Designing a minibinder against a TfoX C-terminal domain-containing protein

The target is a TfoX C-terminal domain-containing protein from Sphaerotilaceae, possibly just one domain of it.

Target sequence: MHSDVVSAGWQGLGPRSREQLAAIGIDTPDRLRSCDAFDAYARIKARWPGASRNLVYALLGAQEGRDWRDIARERRTEVLLRLDAMGLAPR

Starting binder sequence: SDRNERILGRGIRRLKRFIRRAQSDDPRARRRARRSGRRLRRYFRRQVREYRRLYRRSGDEDYRDMAEAFRSLVREVERVIRRAGGDDDDDDDD

Folding the sequences together gives this model.
């Protein structure tokens, strides 16, 4: 069982999110660590329109080794402004 | 919901305009921006209260997420007002 290896670097990302990330080519911890979280979210959102903004917090959390709820509390406005600038907020 | 997302989107764009105006080199423009920023803060605070009320009645997590989003916008307006040197309560226009 490689649970420690499998879970390393994927903090806060469940099986569904990992499947979606793999589908866009982000299937190793190194790729997750080096990717642009906002670009990854945009690509996932384009393919699965129901994707939640919580995925952005989870991606940032996994990259930084932090609980996504702490990311959401601390960076919510930054994330919202960035997503709006990317055209990912309804008009 | 689509309605909530549109409301939040409009709020975010109002915040963007406020931040831009609060960074003006013109002191009069900054003062006007701070006044409009306090009005924007009041609007965001109302949204927090309303979405918290809706969450309490329904249990719908979308409403809690909306309230938390607007609370974050309140904090950002407060931060920008403080950075622009305006701790004054400038509610004359209300």
């Amino acid at each position: 069982m490689h649970s420690d290896v499998v879970s390393a670097g994927w903090q806060g990302l469940g099986p569904r999110s990992r499947e979606q990330l793999a589908a866009i080519g982000i299937d190793t911890p190194d790729r997750l660590r080096s990717c642009d979280a906002f670009d990854a979210y945009a690509r996932i959102k384009a393919r699965w329109p129901g994707a939640s903004r919580n995925l952005v917090y989870a991606l940032l959390g996994a990259q930084e080794g932090r609980d996504w709820r702490d990311i959401a509390r601390e960076r919510r406005t930054e994330v919202l402004l960035r997503l709006d600038a990317m055209g990912l907020a309804p008009r | 919901s689509d309605r909530n997302e549109r409301i939040l989107g409009r709020g975010i764009r109002r915040l963007k305009r406020f931040i831009r105006r609060a960074q003006s080199d013109d002191p009069r423009a900054r003062r006007r921006a701070r006044r409009s920023g306090r009005r924007l803060r009041r609007y965001f605070r109302r949204q927090v209260r309303e979405y918290r009320r809706l969450y309490r009645r329904s249990g719908d997590e979308d409403y809690r997420d909306m309230a938390e989003a607007f609370r974050s916008l309140v904090r950002e307006v407060e931060r920008v007002i403080r950075r622009a040197g305006g701790d004054d309560d400038d509610d004359d226009d209300d």

All structures and binding outcomes here are computed predictions, not measurements.

Q: Does A69D + S72V leave the starting binder's predicted affinity intact?

A: No, predicted affinity drops sharply. Both positions lie in the binder's third helix. A69 only grazes target R76 and L80, while S72 rests against target R76 and hydrogen-bonds with target T77. The candidate finds no reliable docking position, and blame cannot yet be divided between the replacements. The starting binder remains the working design, the best so far.

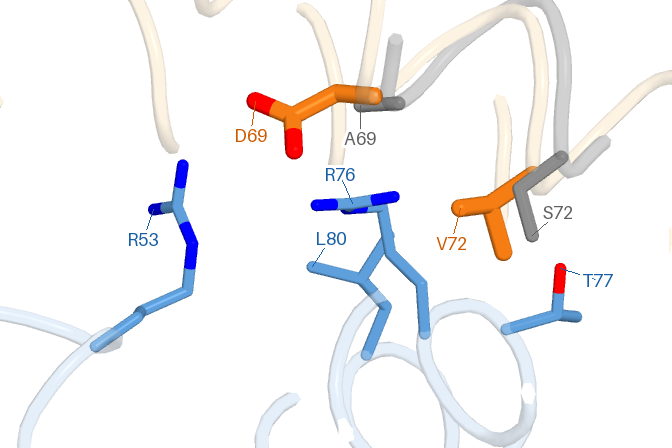
A69D + S72V overlaid on the earlier pose near target R53, R76, T77 and L80, with old side chains gray, new ones orange and target residues blue. These views use one predicted model apiece and draw its polar contacts as dashes; a bond that most other predictions lack is treated as absent in the text.

Q: Which better describes R35K + A69D: a stronger predicted binder than the working design, or a weaker one?

A: A stronger one, by prediction. Where alanine hardly reached the target, D69 forms salt bridges with target R53 and R76 and lies against L80. A negative charge between these arginines plausibly outweighs the contacts that binder R13 loses with target R91, and binder L15 with target L81. Position 35, in the second helix, makes no lasting target contact with either side chain. Both replacements are carried forward.

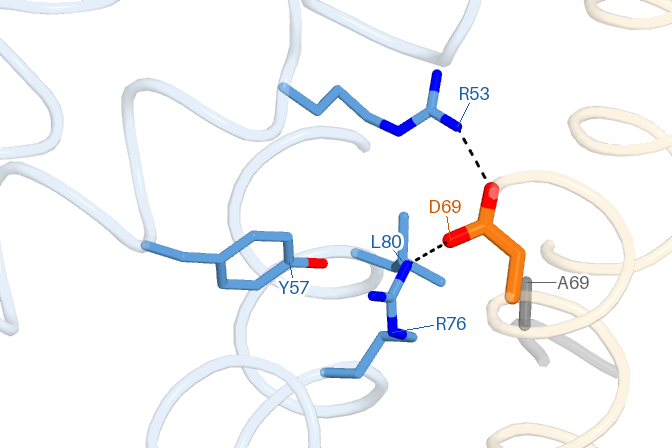
A69D with target R53, Y57, R76 and L80.

Q: May I ask whether S1G + S72V is expected to bind less or more avidly than the working design?

A: Far less avidly, in the prediction, with no dependable binding arrangement. Binder S1 sits at the chain's tip without steady target contact, so suspicion falls on S72V, which removes a hydroxyl beside target T77.

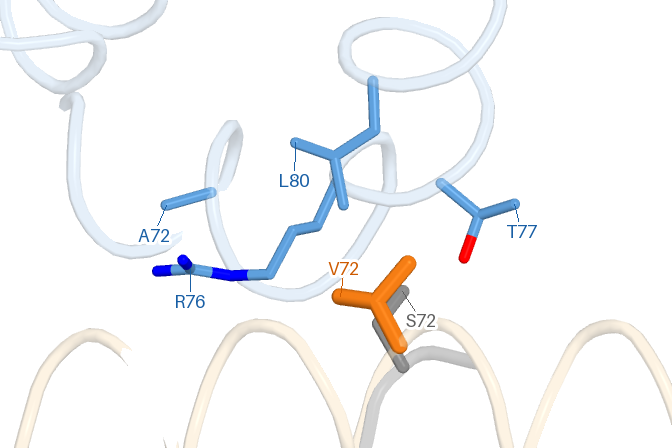
S72V overlaid on the earlier pose near target A72, R76, T77 and L80.

Q: Assuming S72V alone were built, would it beat the working design at binding?

A: Probably not; it is predicted to fall far short. This replacement is enough by itself to leave the docking uncertain. Binder S72 hydrogen-bonds with both the side chain and backbone of target T77. Valine has no hydroxyl and is bulkier, so it probably suits this close, polar spot poorly.

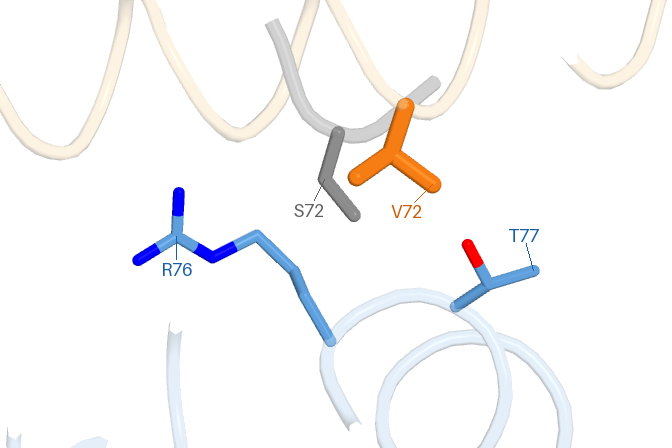
S72V with target R76 and T77.

Q: Compared with the working design, does K16R + E76D improve predicted binding?

A: No, predicted binding declines. In the binder's first helix, R16 keeps lysine's salt bridge with target D84 and contact with L81, adding a hydrogen bond to the L81 backbone. In the third helix, the shorter D76 still touches target T77. These contacts do not explain the decline.

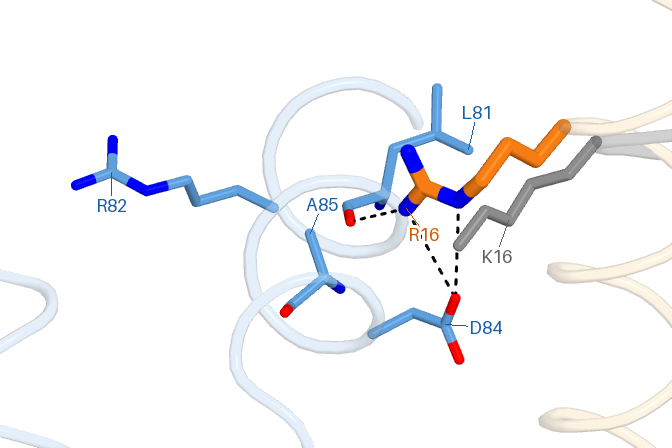
K16R with target L81, R82, D84 and A85.

Q: Before I put D69A on the order sheet, is it predicted to hurt binding?

A: Yes, predicted binding suffers. Restoring alanine removes the salt bridges with target R53 and R76 and leaves only a faint touch on R76 and L80. Binder E68 pairs with target R76 instead, apparently without making up the loss. Because K35 is still present, this candidate isolates the benefit of D69, which stays.

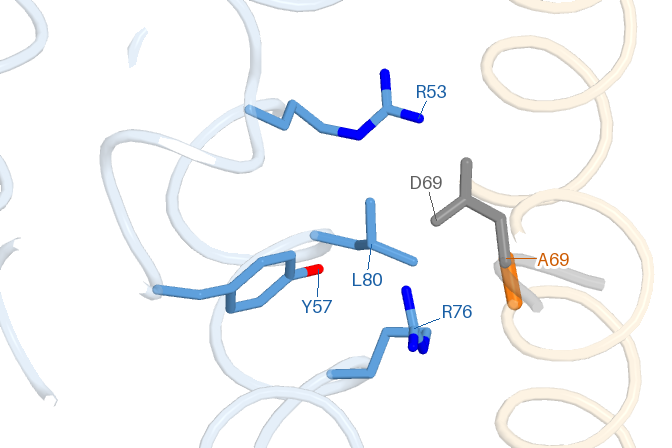
D69A with target R53, Y57, R76 and L80.

Q: Does L15I + K16H leave predicted affinity intact?

A: No, predicted affinity falls steeply. Binder position 15 only skims the target either way. H16 lies against target L81, D84 and A85, but offers D84 a hydrogen bond where lysine made a salt bridge. Binder R13 also loses its salt bridge with target D84. Histidine is mostly uncharged at neutral pH, so lost charge pairing is a plausible cause, though L15I may contribute.

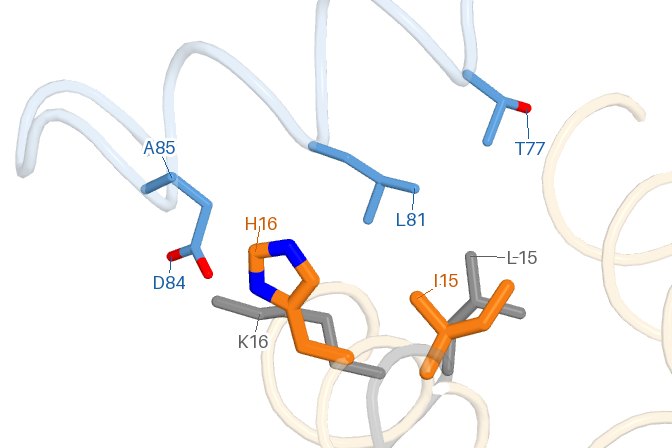
L15I + K16H with target T77, L81, D84 and A85.

Q: Is D69R + R75W a stronger predicted binder than the working design, or a weaker one?

A: A much weaker one by prediction, with no trustworthy placement on the target. Arginine at binder position 69 would bring positive charge to target R53 and R76, probably turning attraction into repulsion. Binder R75, in the same helix, only brushes target R73, but the bulky tryptophan's share in the result is unknown.

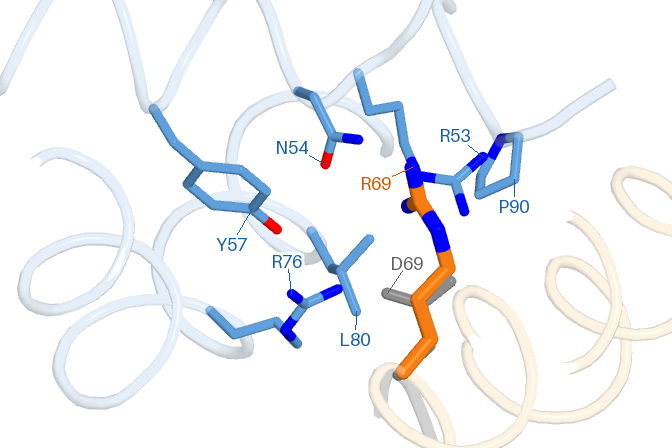
D69R overlaid on the earlier pose near target R53, N54, Y57, R76, L80 and P90.

Q: Could you tell me whether R3E + L15V + R20E + D69H should bind less or more avidly than the working design?

A: Far less avidly, as computed, and its position on the target is unresolved. In the binder's first helix, R3 and R20 have no steady target contact and L15 has little. Losing the charge that pairs D69 with target R53 and R76 is the likeliest cause, though the other replacements cannot be cleared.

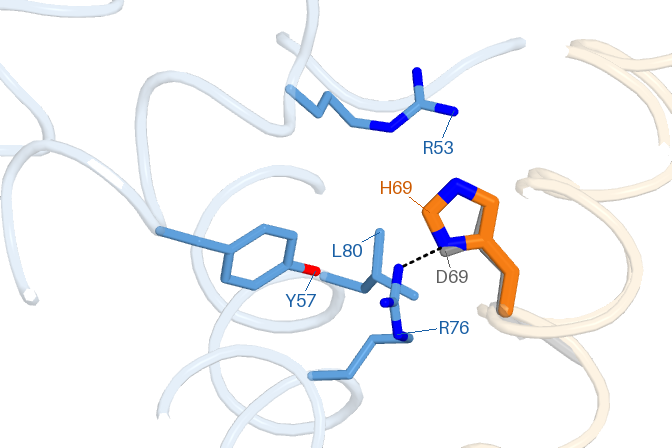
D69H with target R53, Y57, R76 and L80.

Q: If E76S were built, would it beat the working design?

A: Probably not; they are predicted to be about even. Binder E76 rests on target T77, and serine keeps that contact while adding a hydrogen bond. The position appears not to need a negative charge, and the new bond brings no clear gain. E76 stays.

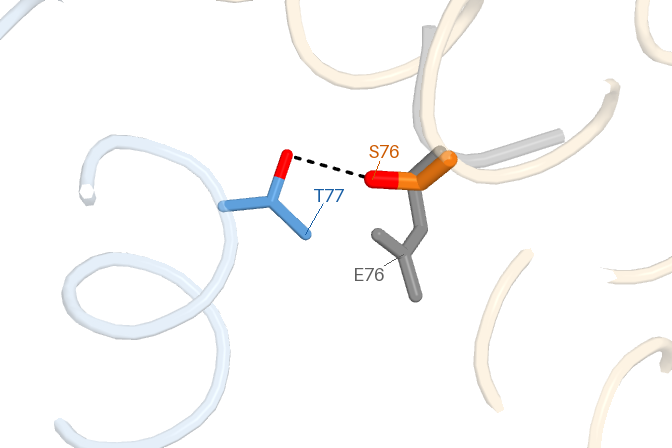
E76S with target T77.

Q: Could you kindly tell me whether L73M improves predicted binding over the working design?

A: Yes, predicted binding improves. In the binder's third helix, leucine lightly touches target T77 and L80, and methionine just reaches T77. Binder R13 loses its salt bridge with target D84, and binder K16 its contact with target L81. Flexible methionine may let the helices settle better, but the contacts do not account for the gain. M73 joins the working design.

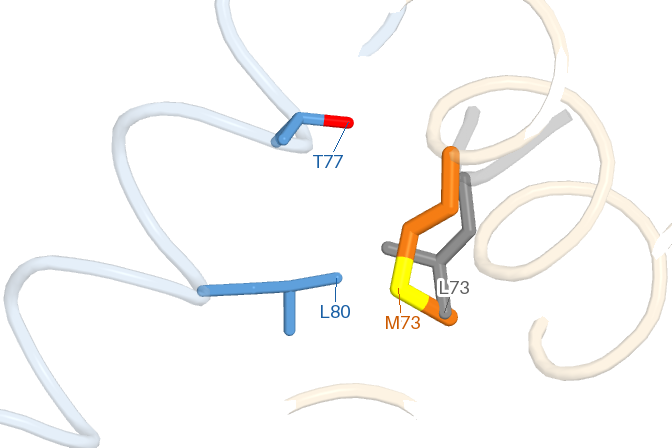
L73M with target T77 and L80.

Q: Before I order R6E + L8F + R13M + E76D, is it expected to hurt binding?

A: Yes, predicted binding suffers badly, and no convincing complex emerges. In the working design, binder R6 leans on target R91, binder L8 on target P90 and binder E76 on target T77, while binder R13 skims target D84 and P90. Changing charge and bulk along the first helix may unsettle its fit against the target's terminal loop, but no single replacement can be blamed.

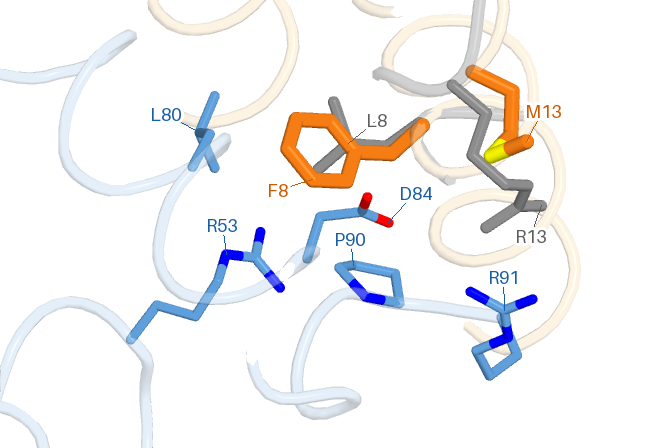
L8F and R13M overlaid on the earlier pose near target R53, L80, D84, P90 and R91.

Q: Does S72V + V74A leave predicted affinity intact?

A: No, predicted affinity drops greatly. Binder V72 still meets target R76, but the hydrogen bonds with T77 are gone, supporting the idea that serine matters for those bonds. Neighboring position 74 has no steady target contact before or after. Binder L8 gains contact with target R53, and binder M73 with target L80, yet these do not rescue the candidate.

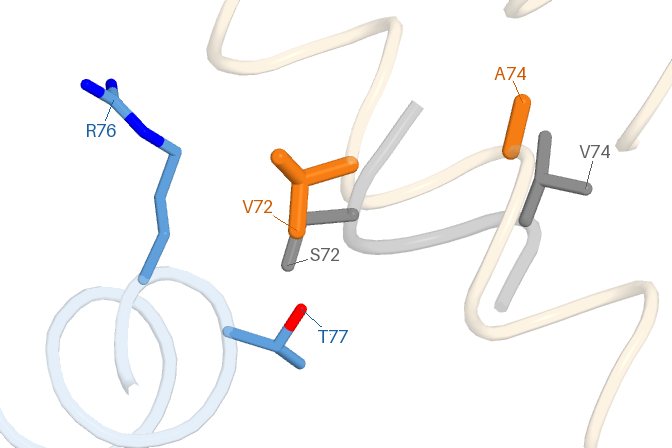
S72V + V74A with target R76 and T77.

Q: Which better describes E5Q + K16R + A22V + M66L: a stronger predicted binder than the working design, or a weaker one?

A: A stronger one, as modelled. Binder Q5, in the first helix, stays against target P90 but gives up the salt bridge with R53. Binder R16 preserves the salt bridge with target D84, and binder positions 22 and 66 make no steady target contact. Binder I12 and L15 now press on target L81, while binder D65 loses a hydrogen bond to target N54. Closer hydrophobic packing may explain the gain, but no replacement earns individual credit. All are carried forward.

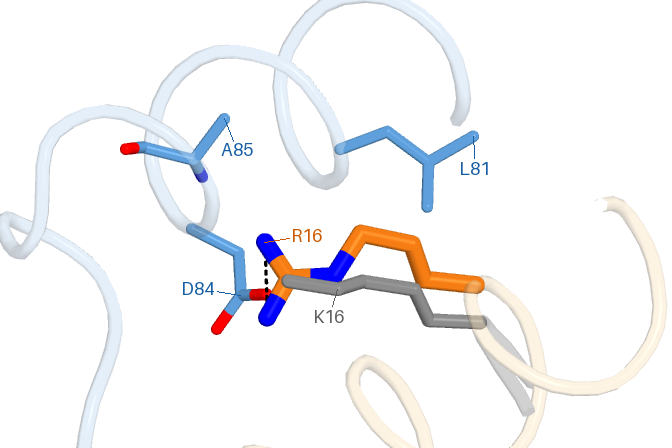
K16R with target L81, D84 and A85.

Q: May I ask whether D65E is predicted to bind less or more avidly than the working design?

A: About equally avidly, by prediction. In the binder's third helix, D65 scarcely reaches target R76, whereas the longer glutamate forms a salt bridge and a backbone hydrogen bond with it. That arginine already pairs with binder D69, so another acid may add little. D65 stays.

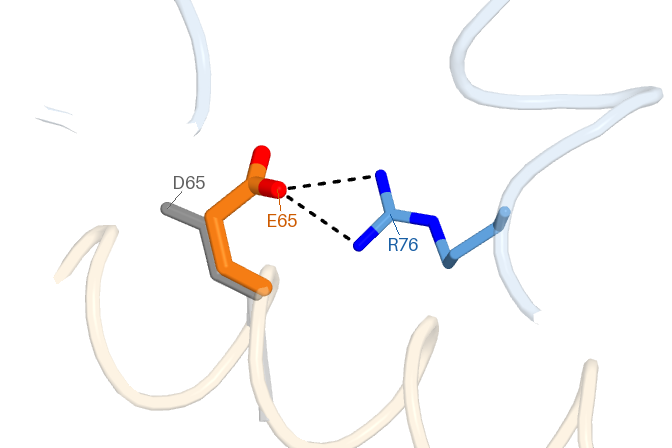
D65E with target R76.

Q: Assuming E68A + D89G were built, would it beat the working design?

A: Probably not; predicted binding is about level. Alanine at binder position 68 touches target R76 as glutamate did, suggesting that the charge is dispensable here. Position 89, in the binder's tail, makes no steady target contact. Binder Q5 gains a hydrogen bond with target R53 and binder R6 a contact with target R91, without clear benefit. Neither replacement is kept.

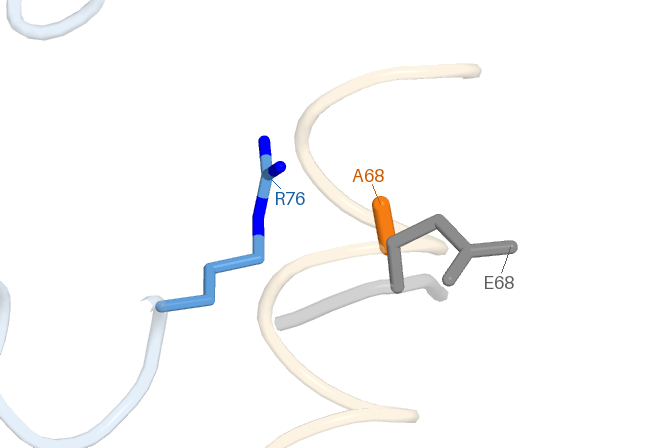
E68A with target R76.

The best design overall therefore carries E5Q + K16R + A22V + R35K + M66L + A69D + L73M. Its modelled interface is confident, and it is predicted to bind far better than the starting binder.

Final binder sequence: SDRNQRILGRGIRRLRRFIRRVQSDDPRARRRARKSGRRLRRYFRRQVREYRRLYRRSGDEDYRDLAEDFRSMVREVERVIRRAGGDDDDDDDD

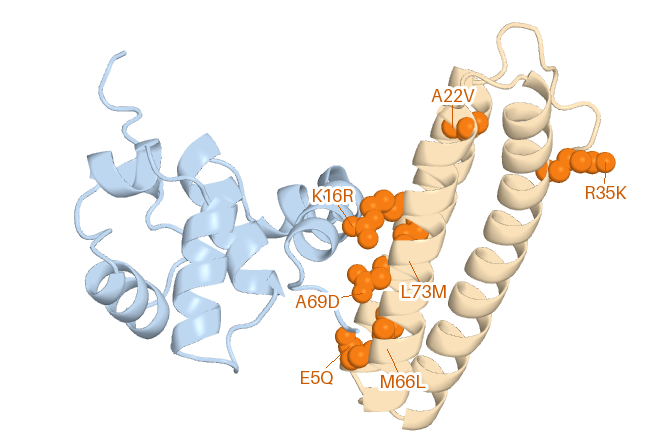
The final complex, with the target pale blue, the binder pale orange and side chains that differ from the start as orange spheres.

Q: What does this target want from a binder?

A: The predictions favor a third helix with aspartate at 69, pairing with target R53 and R76, and serine at 72, hydrogen-bonding with target T77. They prefer methionine to leucine at binder position 73, which in the final design lies against target L80. On the binder's first helix, the favored design sets hydrophobic I12 against target L80 and L81, L15 against target L81, and a positive side chain at 16 beside target D84. Binder Q5 and R13 meet the target's terminal loop at P90.

The predictions argue against valine at binder position 72 and against giving up the acid at 69. Histidine at 16 and aspartate at 76 merit caution, though both were tried only alongside other replacements. Glutamate at 65, alanine at 68 and serine at 76 appear tolerated, but extra polar contacts at 65 and 76 bring no clear predicted gain.